Designing a minibinder against a MarR family regulator

A proline sits within a helix of this target, a MarR family transcriptional regulator from Burkholderiales. Around it lies a site of greasy side chains bordered by charged ones, and a helical minibinder of 67 residues is modelled against that surface.

The target, possibly one domain of the protein: MKSEDENLPHSEFRLKDWRNARFVFLGNKLTLALAEMYEAEFDLSQTEWRIIAAVAEHAPMSAKDLAEFIVIDIFSITRATSALVKRGLLTRRVNQQDRRKIELRLSARGRKVYDQIVPVALAVERAVFSVLSKNESNQLDHILLKLEEHIGQLLTPDRSWKSFVADPKS

The starting binder: NEEVTREFEELLREMGRFAERLAEEAEERERRGRDASELRRDTRRAIRLRALVARIFEIFQEIQARQ

The two are predicted to dock like this:
Amino acid sequence: MKSEDENLPHSEFRLKDWRNARFVFLGNKLTLALAEMYEAEFDLSQTEWRIIAAVAEHAPMSAKDLAEFIVIDIFSITRATSALVKRGLLTRRVNQQDRRKIELRLSARGRKVYDQIVPVALAVERAVFSVLSKNESNQLDHILLKLEEHIGQLLTPDRSWKSFVADPKS
Amino acid sequence: NEEVTREFEELLREMGRFAERLAEEAEERERRGRDASELRRDTRRAIRLRALVARIFEIFQEIQARQ
């Protein structure tokens, strides 16, 4: 007899209807197609590819910068950056102004890898998002930017669920 | 449609030019009696990646044709 649970607020919860889960599921599907290619052609994990892409855009970067930018744990970043340096795809330099800070940059080989993956990534994106009308595509870009800005203000690295409870809004 | 088709064609041209430059560099090294095996591997990969993008474009066109 399950009818009593159906009357609770969470008993009507459907994972497929929850926006958080929908973004995650869609994101996973989008990355899977590209990941199959860069794993096969370049022997790169998803984390390694994201590091290469982040460093391509924002070098020099520390491991801390990468963990925050990609939103993954520092141990995963440290392992992946070390592997990429060993493979000659990243270079590592000590910051002259703060010798505890290690700066990461793409090597020439890393840049060539990035430049070969990007056209495939663009092709996948165009094929997937072409189902949207021009208006829908523009609206989507606007909505994504709006959400990104709001989340950035609401969910800072120093903020936790306790801060939402302990910090009453004005 | 026309904009998406144009973008795919531009990507394929750029990838093609990249593969051609690698092949030319490999030929120049070989003419000088130098090892070009890495460049030849890079060239083959570039050709495969272009073929992959061309395949993605073909699938996109098939889906559009069903509409």

All structures here are predicted, and each outcome reflects a computed rating of the interface, not a measurement.

The binder's first helix runs along the target's P119, L122, A123 and R126, while its second lies against the target's M37, E41, F42 and V120. Swaps always refer to the binder. Each variant is built on the working design, the best so far, and compared with it.

What happens with M15Q+R45G+V53I? The variant scores far below the starting binder, and no reliable pose emerges. The binder's M15 had rested on the target's P119, R45 on its E41 and F42, and V53 on its V120 and A123. Added polarity, a helix-weakening glycine or extra bulk could each be responsible.

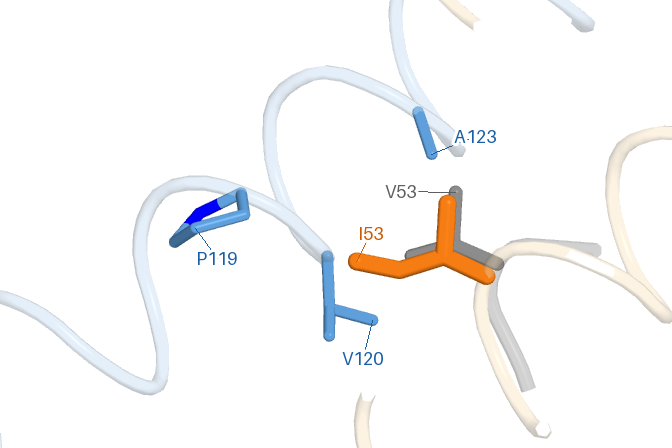
V53I beside the target's P119, V120 and A123, with the old side chain gray, the new one orange and target residues blue. The close-ups each come from a single predicted structure, whose polar contacts are dashed; the discussion ignores those that don't recur across predictions.

How does L22Y+R29L fare? It scores above the starting binder and becomes the working design. Leucine at binder position 22 had no lasting contact, whereas tyrosine reaches the target's K112 and Q116. A long ring with a polar tip plausibly suits those flexible polar side chains. Position 29 stays off the target, though an indirect contribution from it cannot be excluded.

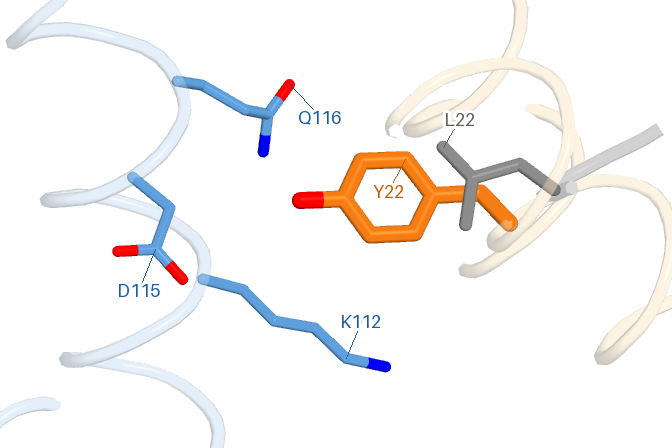
L22Y with the target's K112, D115 and Q116.

What about E3K+V4T+I56Q? This scores below the working design. The binder's T4 leans on the target's R126 as valine did, but position 3 loses its faint touch on that arginine, and position 56 no longer grazes the target's A123, V124 and A127. Lysine near an arginine, or glutamine over a greasy patch, may be a poor match.

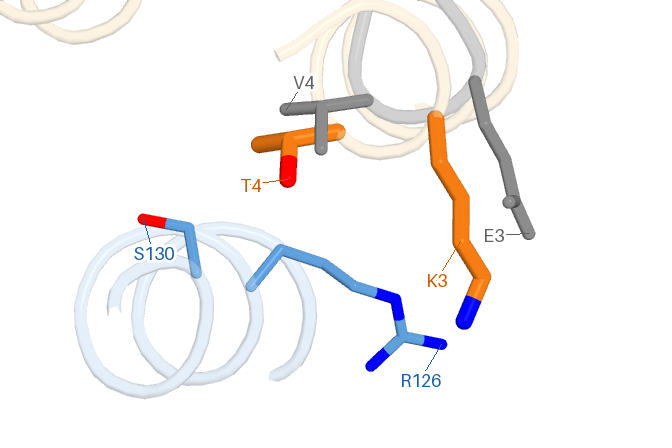
V4T and E3K near the target's R126 and S130.

Does D42E, just one extra methylene, make a difference? It does, scoring below the working design. Aspartate formed a salt bridge with the target's R109, and glutamate pairs with its K112 instead. The binder's R45 also loses its bridge to the target's E41, so the longer acid seems to disturb a network of charges.

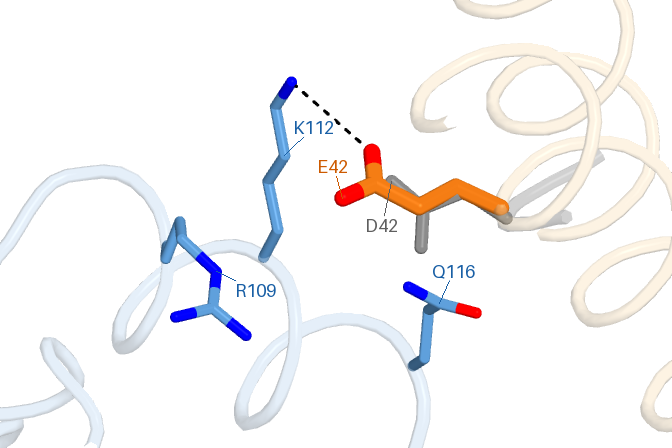
D42E among the target's R109, K112 and Q116.

Where does F18S+L49W+L52W land? Its score falls far below the working design's. On the target, the tryptophans add I117 to the contacts of binder position 49, and A33 and V120 to those of position 52. But serine gives up the packing on the target's D115, and the binder's E25 loses its salt bridge to the target's K112. Touching more residues need not mean fitting better.

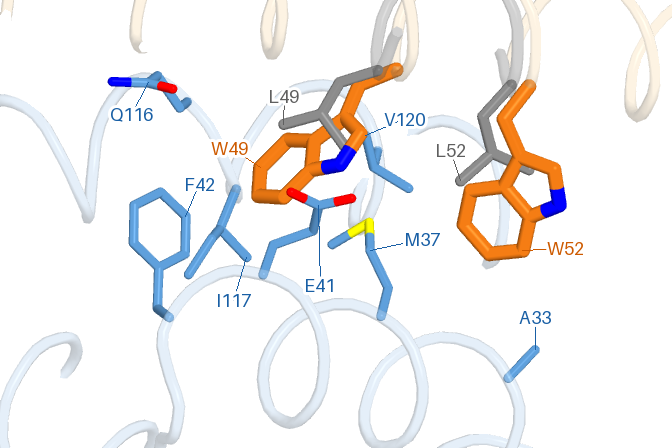
L49W and L52W with the target's A33, M37, E41, F42, Q116, I117 and V120.

What comes of L11K+E25L+I56K? The result is a score far below the working design, with no dependable pose. The binder's L11 had nestled against the target's P119, L122 and A123, and I56 had skimmed the same nonpolar stretch, where lysine's charge is probably costly. The acid that paired with the target's K112 is gone too.

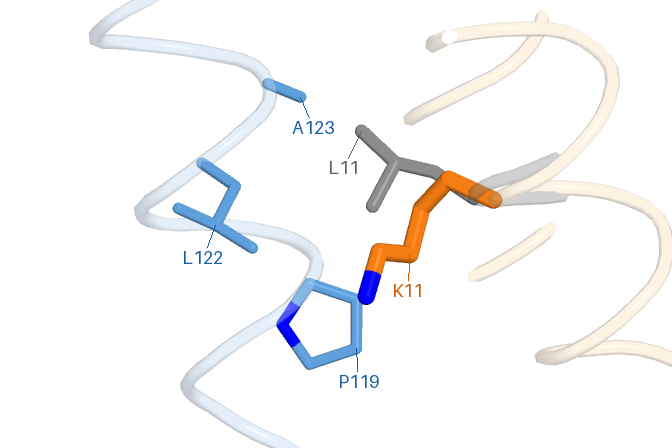
L11K, laid onto the earlier design's pose, with the target's P119, L122 and A123.

And F18L on its own? It scores above the working design and takes its place. Phenylalanine lay against the target's D115, while leucine meets both D115 and Q116. The binder's F8 and L39 also pick up the target's A127 and K112, respectively, and V4 moves from the target's R126 to S130. The smaller side chain may let the helices settle more comfortably.

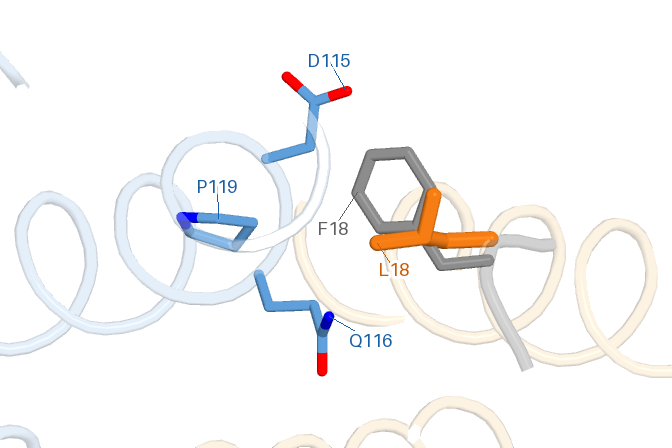
F18L beside the target's D115, Q116 and P119.

How about F8Y+D42A? This pair scores far below the working design and cannot be placed with confidence. The binder's F8 had covered the target's A123, R126 and A127, where an added hydroxyl may find neither room nor partner. Alanine at 42, meanwhile, can neither pair with the target's R109 nor hydrogen-bond to its Q116, as aspartate did.

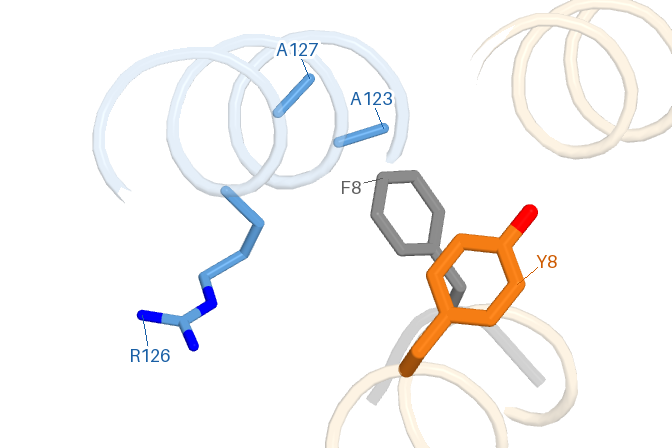
F8Y, laid onto the earlier design's pose, with the target's A123, R126 and A127.

What does M15I+E38D do? It comes in below the working design. Isoleucine sits on the target's P119 as methionine did, but aspartate at 38 loses both the packing and the salt bridge with the target's R109. The shorter acid probably cannot reach, though isoleucine's branching could also cost something.

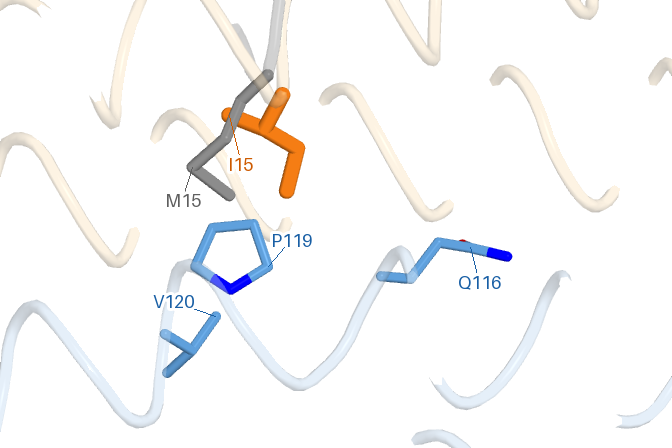
M15I with the target's Q116, P119 and V120.

What is the effect of E3R+L49V? The score drops far below the working design's. The binder's L49 had contacted the target's M37, F42, Q116 and V120, whereas valine meets only its E41 and F42. The new arginine merely brushes the target's K134. Valine looks too short to span the pocket, although both swaps may contribute.

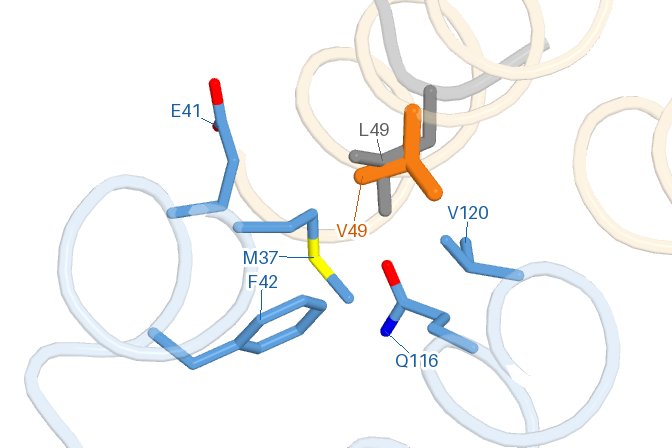
L49V facing the target's M37, E41, F42, Q116 and V120.

What does E25L do by itself? It scores below the working design. Glutamate formed a salt bridge with the target's K112, and leucine makes no lasting contact. The binder's D42 now pairs with that lysine, apparently without making up the loss, which argues for keeping the acid at 25.

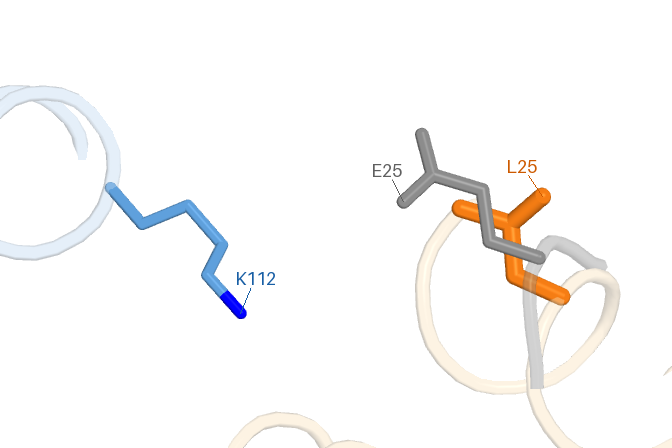
E25L near the target's K112.

How does V4S+L39M+R45Y turn out? It scores far below the working design, and its pose is uncertain. The binder's V4 had touched the target's S130, and L39 its K112. The binder's R45 had lain across the target's E41 and F42, binding E41 through both charge and backbone. Tyrosine removes a positive charge near the target's R109 but cannot form that salt bridge, a possible source of the decline.

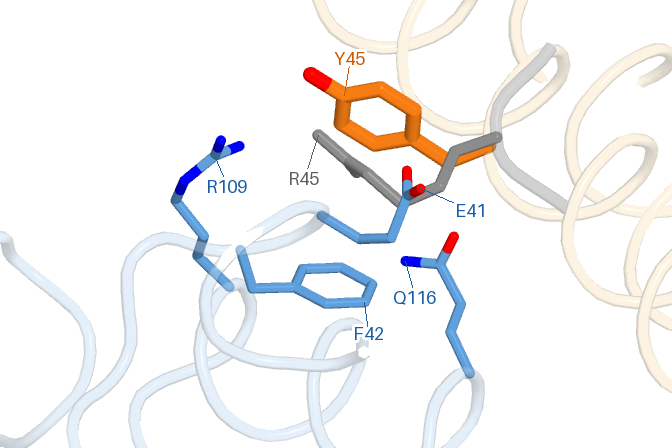
R45Y with the target's E41, F42, R109 and Q116.

What follows from E7V+F8I+D42L? The variant ends up far below the working design, without a trustworthy pose. Nonpolar side chains replace the binder's E7 and D42, which formed salt bridges with the target's R126 and R109, respectively. Isoleucine also lacks the broad ring that covered the target's A123 and A127. Any of these losses could matter.

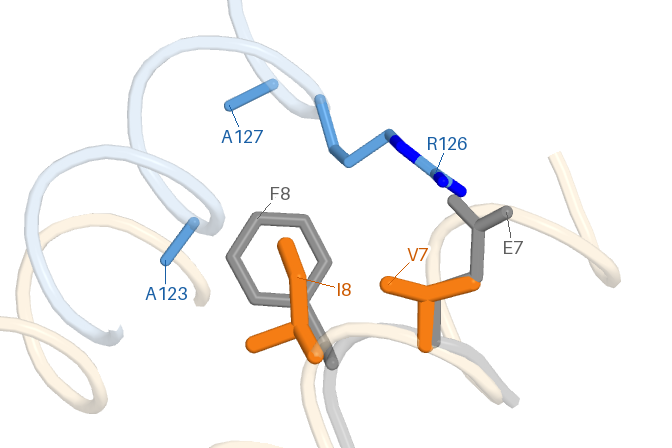
F8I and E7V beside the target's A123, R126 and A127.

Where does E25D+E38W+L49Y stand? Far below the working design, with no convincing placement on the target. The partner of the target's K112 is shortened, a partner of its R109 loses its charge, and a polar-tipped ring replaces the leucine between its M37, F42 and V120. The three effects cannot be separated.

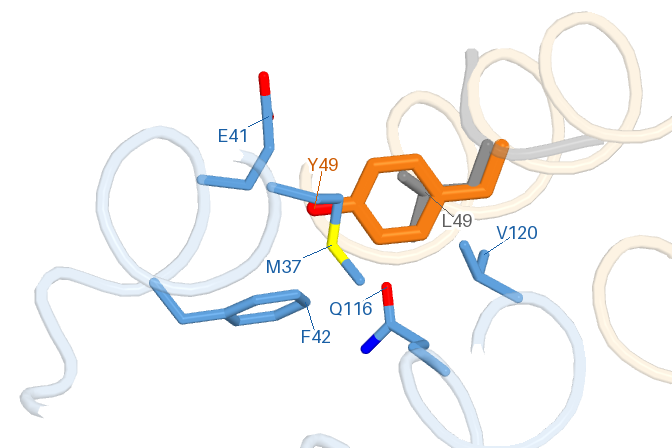
L49Y with the target's M37, E41, F42, Q116 and V120.

What about the conservative set E38D+L49I+V53L? It scores far below the working design. Aspartate again misses the target's R109, isoleucine at 49 keeps only the target's F42, and leucine at 53 trades the target's A123 for P119 while retaining V120. Leucine and isoleucine are isomers, so the shrunken contact at 49 suggests that shape matters as well as size.

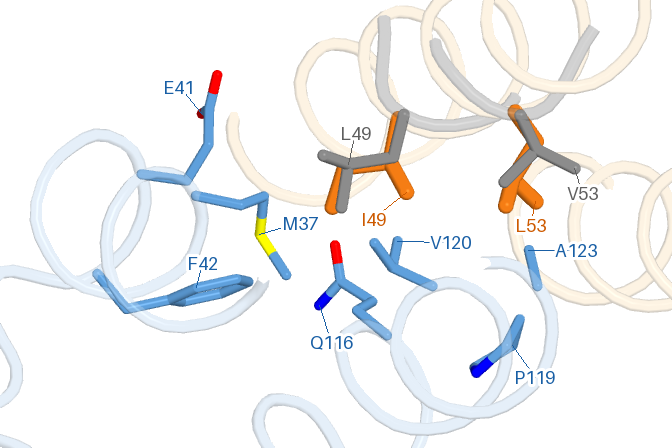
L49I and V53L with the target's M37, E41, F42, Q116, P119, V120 and A123.

How does R41E+F60Y+I63R compare? It scores above the working design, and all three swaps are carried forward. Tyrosine rests on the target's S130 just as phenylalanine did, and binder positions 41 and 63 make no lasting target contact before or after. The contacts do not explain this gain.

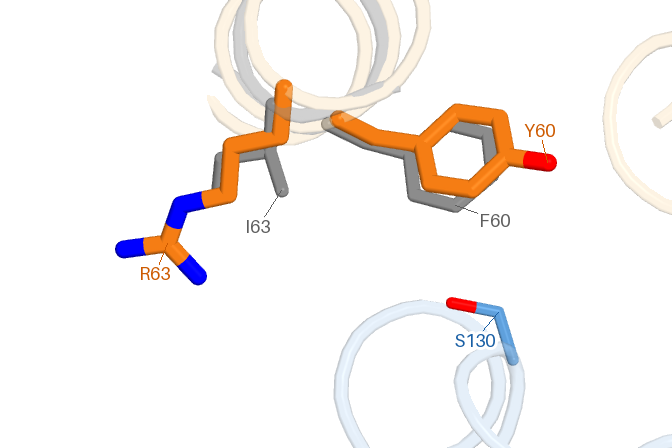
F60Y and I63R, shown with the target's S130.

What happens with L18M+D42A+R63T? Its score is below the working design's. Methionine keeps leucine's contacts with the target's D115 and Q116, and position 63 remains away from the target. Alanine loses the salt bridge to the target's R109 and only grazes Q116, a likely cost. Since a pose survives here, D42A alone may not explain the larger drop with F8Y+D42A.

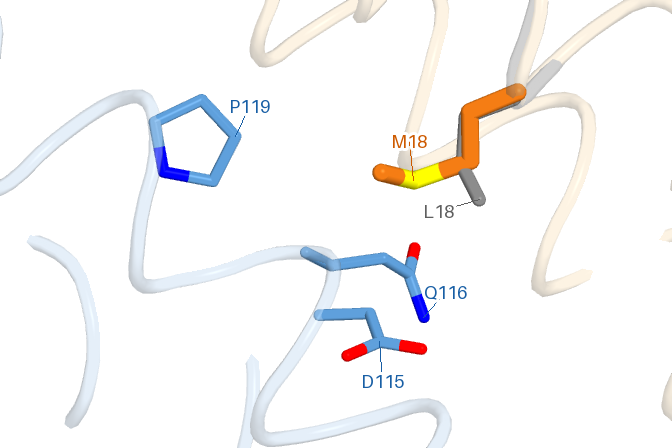
L18M beside the target's D115, Q116 and P119.

And M15L+Y22L+E27R? This scores far below the working design. Leucine at 15 still meets the target's P119, and position 27 stays out of contact. Leucine at 22 touches the target's K112 but loses tyrosine's hydrogen bond to that residue's backbone and its packing on the target's Q116. This fits a useful role for tyrosine, without isolating it.

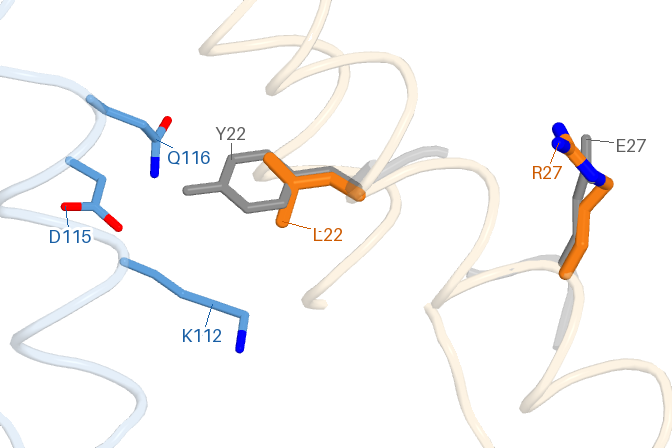
Y22L and E27R, shown with the target's K112, D115 and Q116.

The best design overall carries F18L+L22Y+R29L+R41E+F60Y+I63R. It scores far above the start, and its interface is predicted with confidence.

Its sequence: NEEVTREFEELLREMGRLAERYAEEAEELERRGRDASELREDTRRAIRLRALVARIFEIYQERQARQ

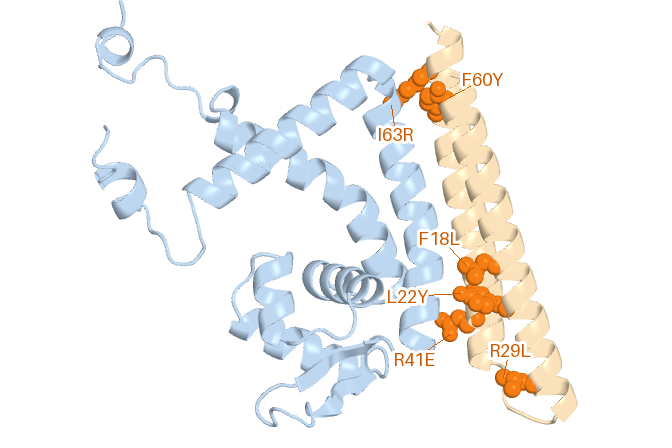
The whole final complex, with the target pale blue, the binder pale orange and side chains that differ from the start as orange spheres.

What, then, does this target want? The predictions favor a nonpolar center of well-fitted shapes. The binder's F8, L11, M15 and V53 cover the target's helix from P119 to A127, and L49 spans the target's M37, F42 and V120. Every variant that changes position 49, whether to a larger or a beta-branched residue, scores far below its parent, though always alongside other swaps. Near the target's K112, D115 and Q116, the predictions favor leucine over phenylalanine at binder position 18 and, less directly, tyrosine at 22.

Around that center, they favor complementary charges of suitable length: binder E7 for target R126, E25 for K112, E38 and D42 for R109, and R45 and R48 for the target's E41. Single swaps support E25 and D42 most directly. For predicted binding, the things to avoid are charged or polar groups in the greasy center, extra bulk around binder position 49, and removing or resizing the acids that face the target's R109 and K112.